# Designing a minibinder against a Drosophilinae lysozyme

The target was lysozyme from Drosophilinae: MFRLLVNLASLWLLLNCISSYEVANKPVTEDCLDCLCETMSGCNSSAICVNGACGIFRITWGYWVQAGQLTLSKDTALSDDAFTNCVNDPYCAANTVQNYMYKHGQDCNNDEVIDCLDFGALHKLGNLKCRDELPYIFQKVFQRCLKAKQRQAEETVTKLIEETST

The starting minibinder was: MENLSKEEEERLEAVMGLVVEAVYSPNKREFLEKAKEKAESPSEIRELAEKLLRLYRRNGTEEAPGEPPGVEETLEEIIKEFEQ

Here is the predicted structure of the unmutated complex.
């Protein structure tokens, strides 16, 4: 439920365009989301909170609040359990990531592009410290996942070319 | 907040969103003035800030990534400002 996004003041209307934008324009690709959850939790669908981080993306309350407090339809942003219910649901959690990256997207590695490498840094380090050095293990797992996704995409294109050539 | 109409819920959620922006944005004053325009009373803003503070204390970690400094202090300042 995104009622908060529908009834916005003038500046909140700009952020409500985030929800409309999120539907029509999601800055984080499916492959990038997959690698975020793989690196954060192994995409473990067991919906639990550990040390204040919840779900397959290990989302914290502050992250969720800044992302616009998305909720399941049974909740409102005013419900006490709205946070945990949303971020432990993979769909609501993924949309929370999309909103966070739309709001805070920035060039974290100074390559003049805002892409999945930046979204990884934003997700792991937060918007204030995303230019800091990524922990080695996170960086290694995340980049390995992205390279595997690229190989899968190339294999799909190769197979399609072979099929249409015959 | 029980038995709220859909329109009352939407208004209250909008006020809460403005309080959130006041906490996380450098434009704290602007967002609080907008919240006052939409709120039915100063106590409504105070109660929403108190709820946000309770949830922050319940759900947060001391070193959560992406947390700006001073969230708890800012919420406490808002609560004190709207104690009327």
């Amino acid at each position: 439920m995104f009622r908060l996004l529908v009834n916005l003041a003038s500046l909140w209307l700009l952020l409500n365009c985030i929800s409309s934008y999120e539907v029509a324009n999601k800055p984080v690709t499916e492959d990038c989301l997959d690698c975020l959850c793989e690196t954060m939790s192994g995409c473990n669908s067991s919906a639990i909170c550990v040390n204040g981080a919840c779900g397959i993306f290990r989302i914290t309350w502050g992250y969720w609040v800044q992302a616009g407090q998305l909720t399941l339809s049974k909740d409102t942003a005013l419900s006490d359990d709205a946070f945990t219910n949303c971020v432990n649901d993979p769909y609501c959690a993924a949309n929370t990531v999309q909103n966070y990256m739309y709001k805070h997207g920035q060039d974290c590695n100074n390559d003049e592009v805002i892409d999945c490498l930046d979204f990884g840094a934003l997700h792991k380090l937060g918007n204030l410290k995303c230019r800091d050095e990524l922990p080695y293990i996170f960086q290694k797992v995340f980049q390995r996942c992205l390279k595997a996704k690229q190989r899968q995409a190339e294999e799909t294109v190769t197979k399609l070319i072979e099929e249409t050539s015959t | 907040m029980e038995n709220l109409s859909k329109e009352e819920e939407e208004r209250l959620e909008a006020v809460m969103g403005l309080v959130v922006e006041a906490v996380y944005s450098p434009n704290k004053r602007e967002f609080l003035e907008k919240a006052k325009e939409k709120a039915e009373s100063p106590s409504e803003i105070r109660e929403l800030a108190e709820k946000l503070l309770r949830l922050y204390r319940r759900n947060g970690t001391e070193e959560a990534p992406g947390e700006p400094p001073g969230v708890e202090e800012t919420l406490e300042e808002i609560i004190k400002e709207f104690e009327q």

All structures and binding effects described here were predicted by computation, not measured in a laboratory.

## Helix 3 and the loop that follows it

The first variant was K38N/L55I. In the binder, K38 on helix 2 had no stable target contact, while L55 on helix 3 rested against target W61 and D80. The variant badly underperformed the starting design in silico. No reliable binding arrangement emerged, so the new contacts could not be read. Position 55 was the likelier cause because it lay in the interface, but the pair did not separate the two effects.

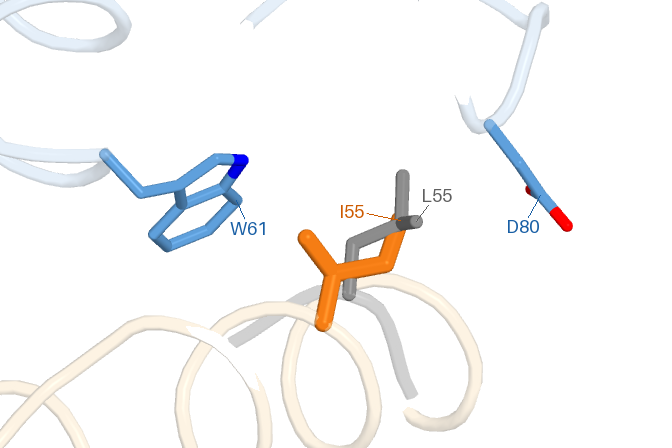
L55I beside target W61 and D80, with the old side chain in gray, the new one in orange and target residues in blue. In every panel, a dashed line is a polar contact in that particular model; some don't hold up in repeat predictions, and the text doesn't count them.

E67Y replaced a loop glutamate that only grazed target G62. Predicted binding was weaker than for the starting design. The tyrosine lay against G62 and hydrogen-bonded to its backbone, so the contacts did not explain the loss.

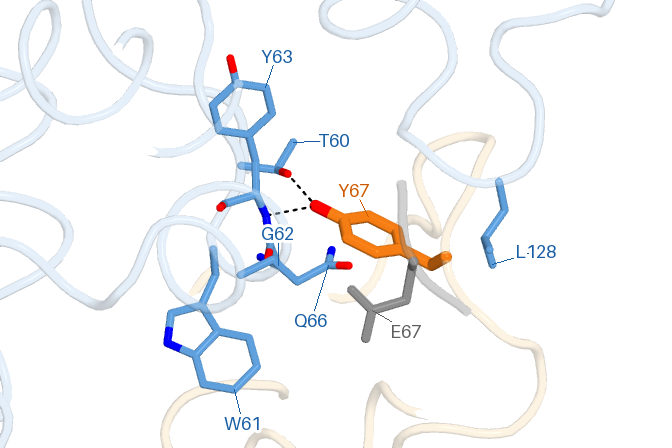
E67Y with target W61, G62, Y63 and Q66.

N59H changed a helix 3 asparagine that leaned on target W61 and F83. It was predicted to improve binding and became the running best. The histidine kept both aromatic neighbours and added a hydrogen bond to the backbone of target D80. The binder shifted, bringing its L55 onto target L78, while its E13 and K51 lost hydrogen bonds to the target backbone. A flat ring with polar nitrogens plausibly suited this mix of aromatic side chains and exposed backbone.

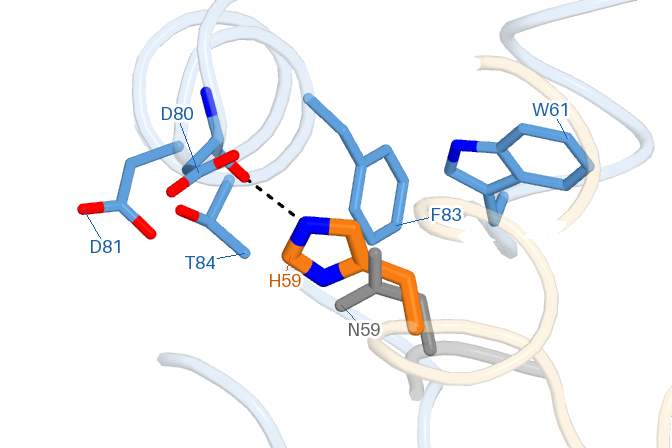
N59H among target W61, D80, D81 and F83.

On the N59H background, G66D replaced a loop glycine whose backbone hydrogen-bonded to that of target L125. The substitution was predicted to diminish binding and was not kept. In a shifted pose, the aspartate hydrogen-bonded to target Y100 and, through its backbone, to target Q66. The L125 bond disappeared and binder L55 left target L78 and D80, which may have outweighed the gains.

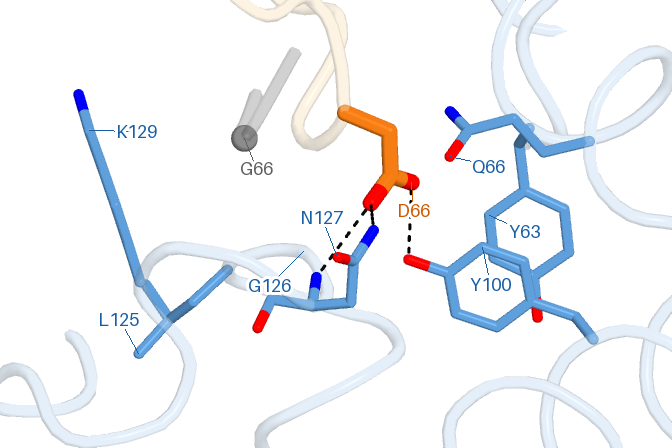
G66D near target Q66, Y100 and L125.

L55H/E63M altered the helix 3 leucine touching target W61, L78 and D80, along with a loop glutamate that brushed target N51. This variant underperformed the running best in silico. H55 retained W61 and L78 but not D80, and M63 found no lasting partner. The binder moved, and its loop lost hydrogen bonds to target N51 and L125. Extra polarity at position 55 may have been costly, although either substitution could have been responsible.

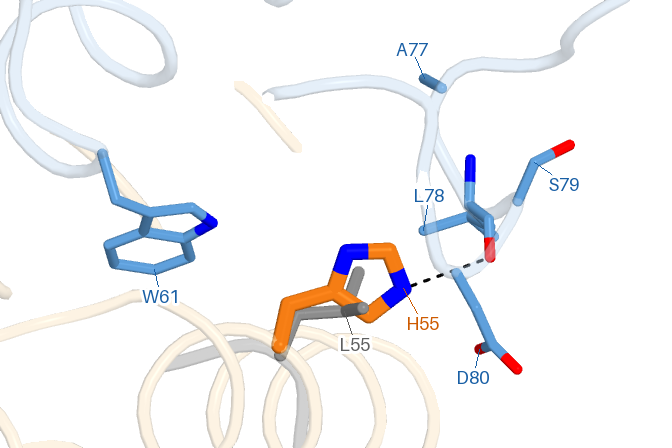
L55H with target W61, L78 and D80.

E63D/P65N changed two loop residues with only glancing contacts, E63 with target N51 and P65 with target K124, L125 and G126. Together they were predicted to impair binding. D63 made no steady contact, N65 just reached K124 and L125, and binder H59 lost its hydrogen bond to target D80 as the pose changed. Removing the proline may have loosened the loop, but its effect was not isolated.

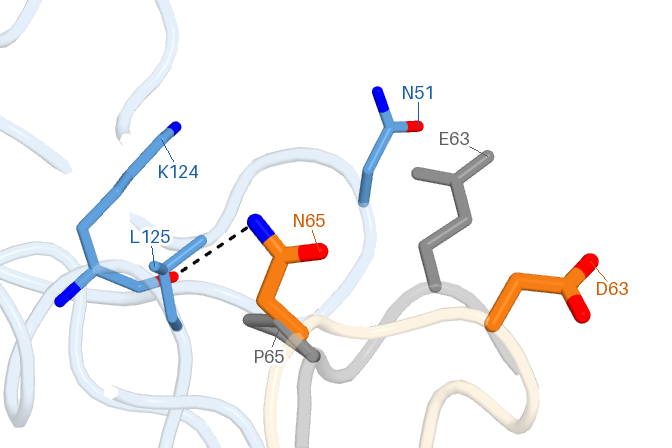
E63D/P65N alongside target N51, K124 and L125.

## The face of helix 1

Y24S removed a helix 1 aromatic ring that lay against target G62 and Q66. Predicted binding was far weaker than for the running best, still the N59H design. The complex could no longer be modelled with confidence. Serine offered a hydroxyl but little of tyrosine's reach or surface, suggesting that a large side chain mattered here.

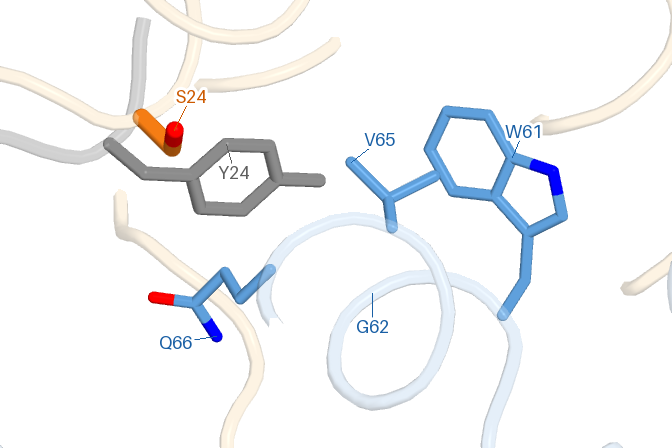
Y24S facing target W61, G62, V65 and Q66.

E21Y, a turn away on the same helix, replaced the glutamate that formed a salt bridge with target K103. It was predicted to diminish binding sharply. The tyrosine still hydrogen-bonded to K103, but a neutral hydroxyl was probably a poor replacement for a carboxylate opposite a positively charged lysine.

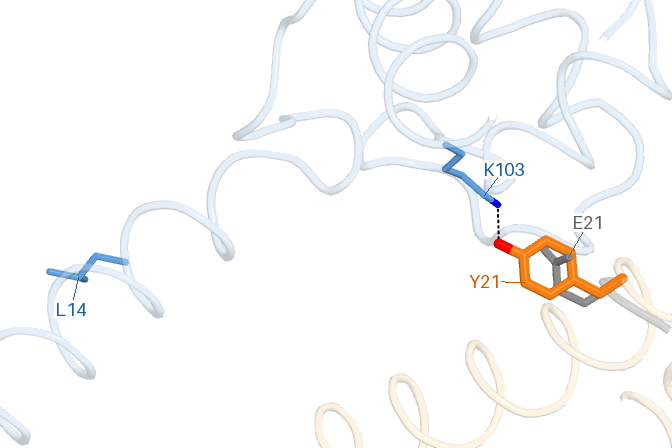
E21Y with target K103 and L14.

E13I/E62P replaced glutamates in helix 1 and the loop, neither of which had a persistent target contact in the running best. The pair was predicted to boost binding, and both were carried forward with N59H. I13 settled against target A77 and L78, while P62 had no steady partner. As the pose adjusted, binder E9, M16 and Y24 gained contacts with target T76, A77 and V65, respectively, and helix 3 gave up some contact with target L78 and D80. Isoleucine likely suited the small nonpolar patch, and proline may have stiffened the loop, but neither could be credited alone.

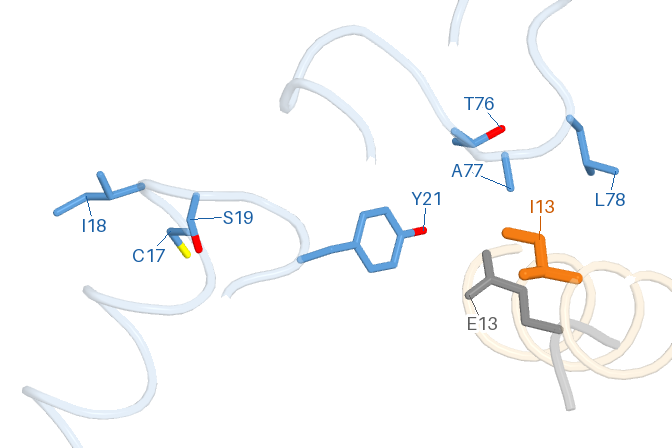
E13I next to target T76, A77 and L78.

Y24F/K51W involved both interface helices. Binder Y24 touched target V65 and Q66, while K51 on helix 3 lay along target L78, hydrogen-bonded to its backbone and formed a salt bridge with target D80. The variant underperformed the new running best in silico by a wide margin. F24 contacted target G62, V65 and Q66, and W51 covered L78 and D80 without the lysine's polar bonds. Losing those bonds was a plausible cause, though the missing tyrosine hydroxyl could also have mattered.

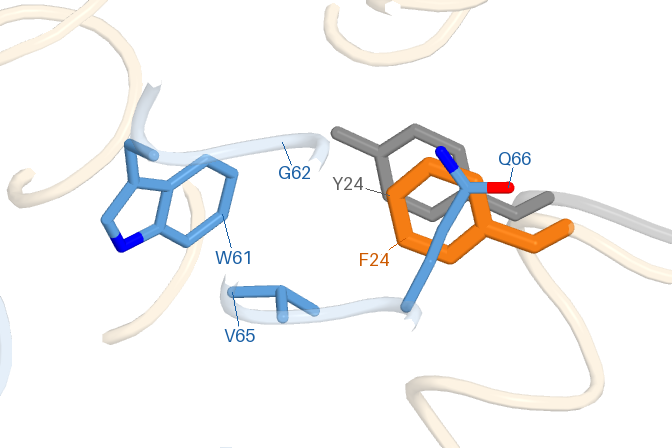
Y24F beside target G62, V65 and Q66.

I13M exchanged the isoleucine on target A77 and L78 for a longer, more flexible side chain. Predicted binding was essentially unchanged, and I13 stayed. The methionine touched only A77. In the shifted complex, binder H59 regained its hydrogen bond to the target D80 backbone while binder K51 lost its polar bonds, so gains and losses may have cancelled.

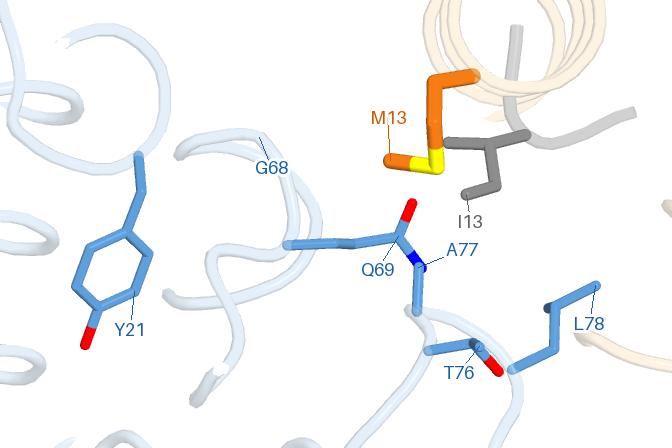
I13M near target T76, A77 and L78.

## Around target W61, L78 and L125

L55I was then tried alone, at a point when the helix 3 leucine touched only target W61. It was predicted to impair binding severely. Isoleucine still contacted W61, and the small changes elsewhere, including binder T61 leaving target T60, did little to explain so large a drop. Isoleucine branches closer to the backbone than leucine, which may have fitted poorly at this site despite the same size and similar hydrophobicity.

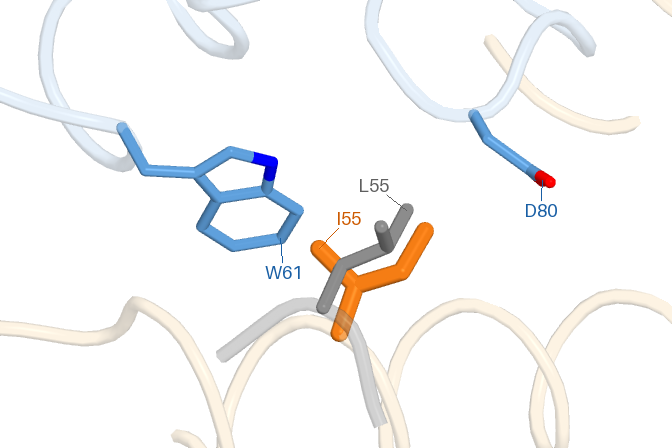
L55I with target W61 and D80.

G66D returned on the E13I/N59H/E62P background, where the loop glycine only skimmed target L125 and G126. The variant outperformed the running best in silico, and D66 was carried forward. The aspartate hydrogen-bonded to target T60, with no contacts lost elsewhere. Earlier, the same substitution had cost a backbone hydrogen bond to L125 and moved the binder. Here the glycine had no such bond to give up, which probably helped to reverse the outcome.

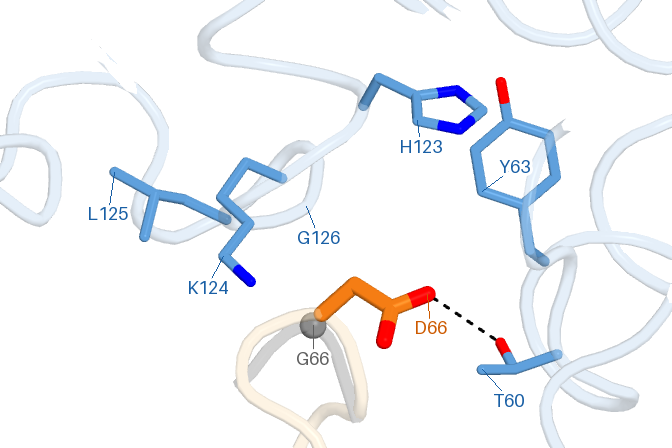
G66D among target T60, Y63, L125 and G126.

I13V shortened the helix 1 side chain resting on target A77 and L78. It performed about as well as the running best in silico, and isoleucine was retained. Valine kept both contacts, while binder E9 gained a hydrogen bond to target T76 and binder L12 reached L78. Taken with the methionine variant, this suggested that position 13 accepted several nonpolar shapes.

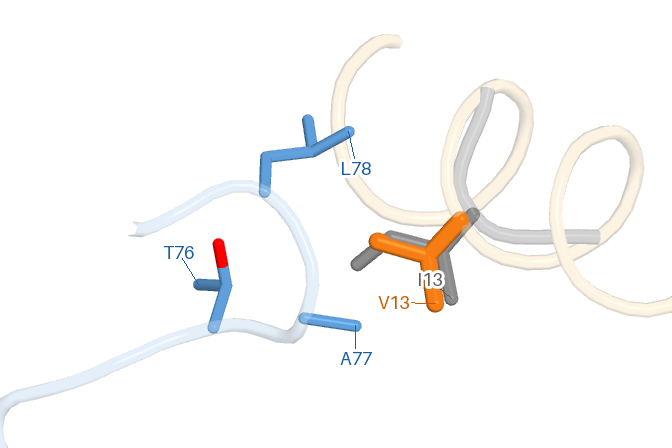
I13V opposite target T76, A77 and L78.

Y56F took the hydroxyl off a helix 3 tyrosine that sat against target W61. Predicted binding was much weaker. The phenylalanine still met W61, but binder L52 lost its contact with that tryptophan, and binder E9 and T61 came away from target T76 and T60. Other contacts formed, including the hydrogen bond from binder H59 to the target D80 backbone. The hydroxyl had no evident target partner, so any role in holding the binder's own shape remained a guess.

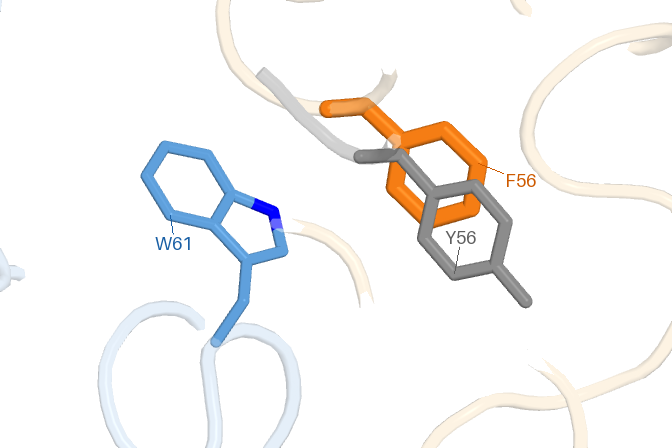
Y56F next to target W61.

L55W put a much larger side chain in place of the leucine touching target W61. It was predicted to leave binding about the same, so L55 remained. The tryptophan spanned target W61, L78 and D80 and hydrogen-bonded to D80, but binder K51 lost its hold on L78. The new ring apparently traded contacts with its neighbour, and its tolerance suggested that shape mattered more than bulk at position 55.

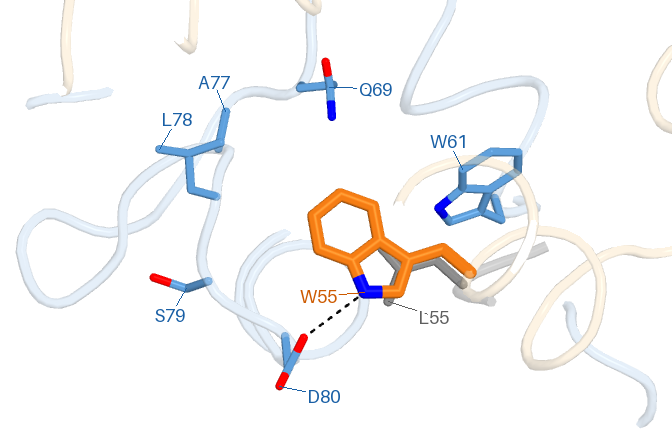
L55W alongside target W61, L78 and D80.

P65Y replaced the loop proline, which in the running best nestled against target L125. This was predicted to diminish binding greatly. The tyrosine made only faint contact with target M40, R58, H123 and L125, and binder T61 lost target G52. The larger ring seemed unable to reproduce proline's compact fit or its restraint on the backbone.

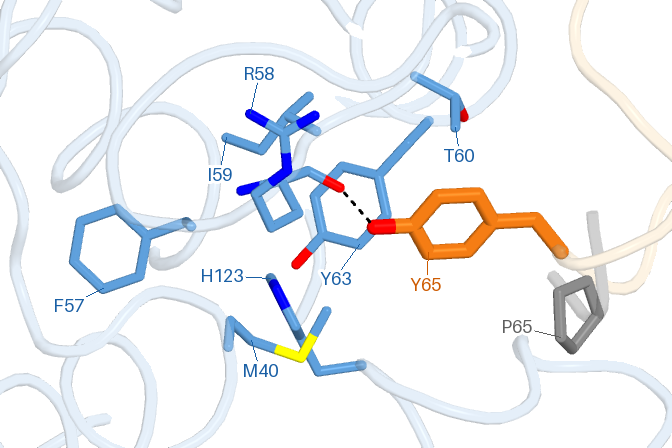
P65Y near target M40, R58 and H123.

P65I swapped the same proline on target L125 for a branched aliphatic residue. Predicted binding was far weaker than for the running best. I65 merely brushed target T60, binder T61 left target G52 and T60, and binder D66 lost its hydrogen bond to T60. Hydrophobicity alone appeared insufficient. Every variant lacking P65 had fared worse, consistent with the proline setting the path of the loop.

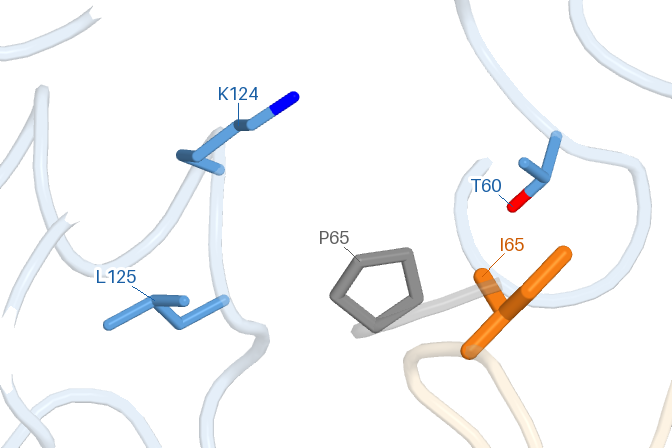
P65I with target T60, K124 and L125.

## The interface as a whole

The best design overall carried E13I/N59H/E62P/G66D. It far outperformed the starting design in silico, and its interface was modelled with confidence.

Its sequence was: MENLSKEEEERLIAVMGLVVEAVYSPNKREFLEKAKEKAESPSEIRELAEKLLRLYRRHGTPEAPDEPPGVEETLEEIIKEFEQ

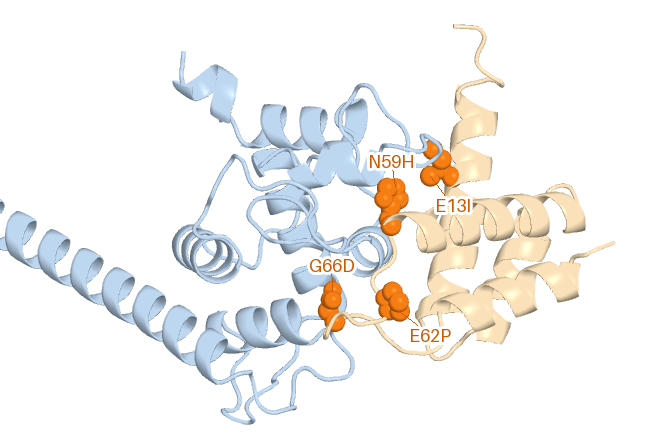
The final complex, with the target in pale blue, the binder in pale orange and the side chains that differ from the start as orange spheres.

The predictions favored a binder that surrounded target W61 with L52, L55, Y56 and H59 from helix 3, the histidine also reaching target F83. Position 55 accepted leucine or tryptophan, position 56 preferred tyrosine to phenylalanine, and position 59 preferred histidine to asparagine. Beside this cluster, binder K51, R54 and R58 supplied positive charge opposite target D80 and D81, although none was varied alone.

On helix 1, the predictions favored an acidic residue at 21 for target K103 and a tyrosine at 24 against target G62, V65 and Q66. Isoleucine, valine and methionine served about equally at 13, by target A77 and L78. In the binder's loop, they favored proline at 65 against target L125 and aspartate at 66 for target T60, the latter only once E13I/E62P was present.

The substitutions to avoid, by these predictions, were isoleucine at binder position 55, serine at 24, and those that removed the charge at 21, the hydroxyl at 56 or the proline at 65. Even conservative replacements facing target W61 carried a large predicted cost while still touching it.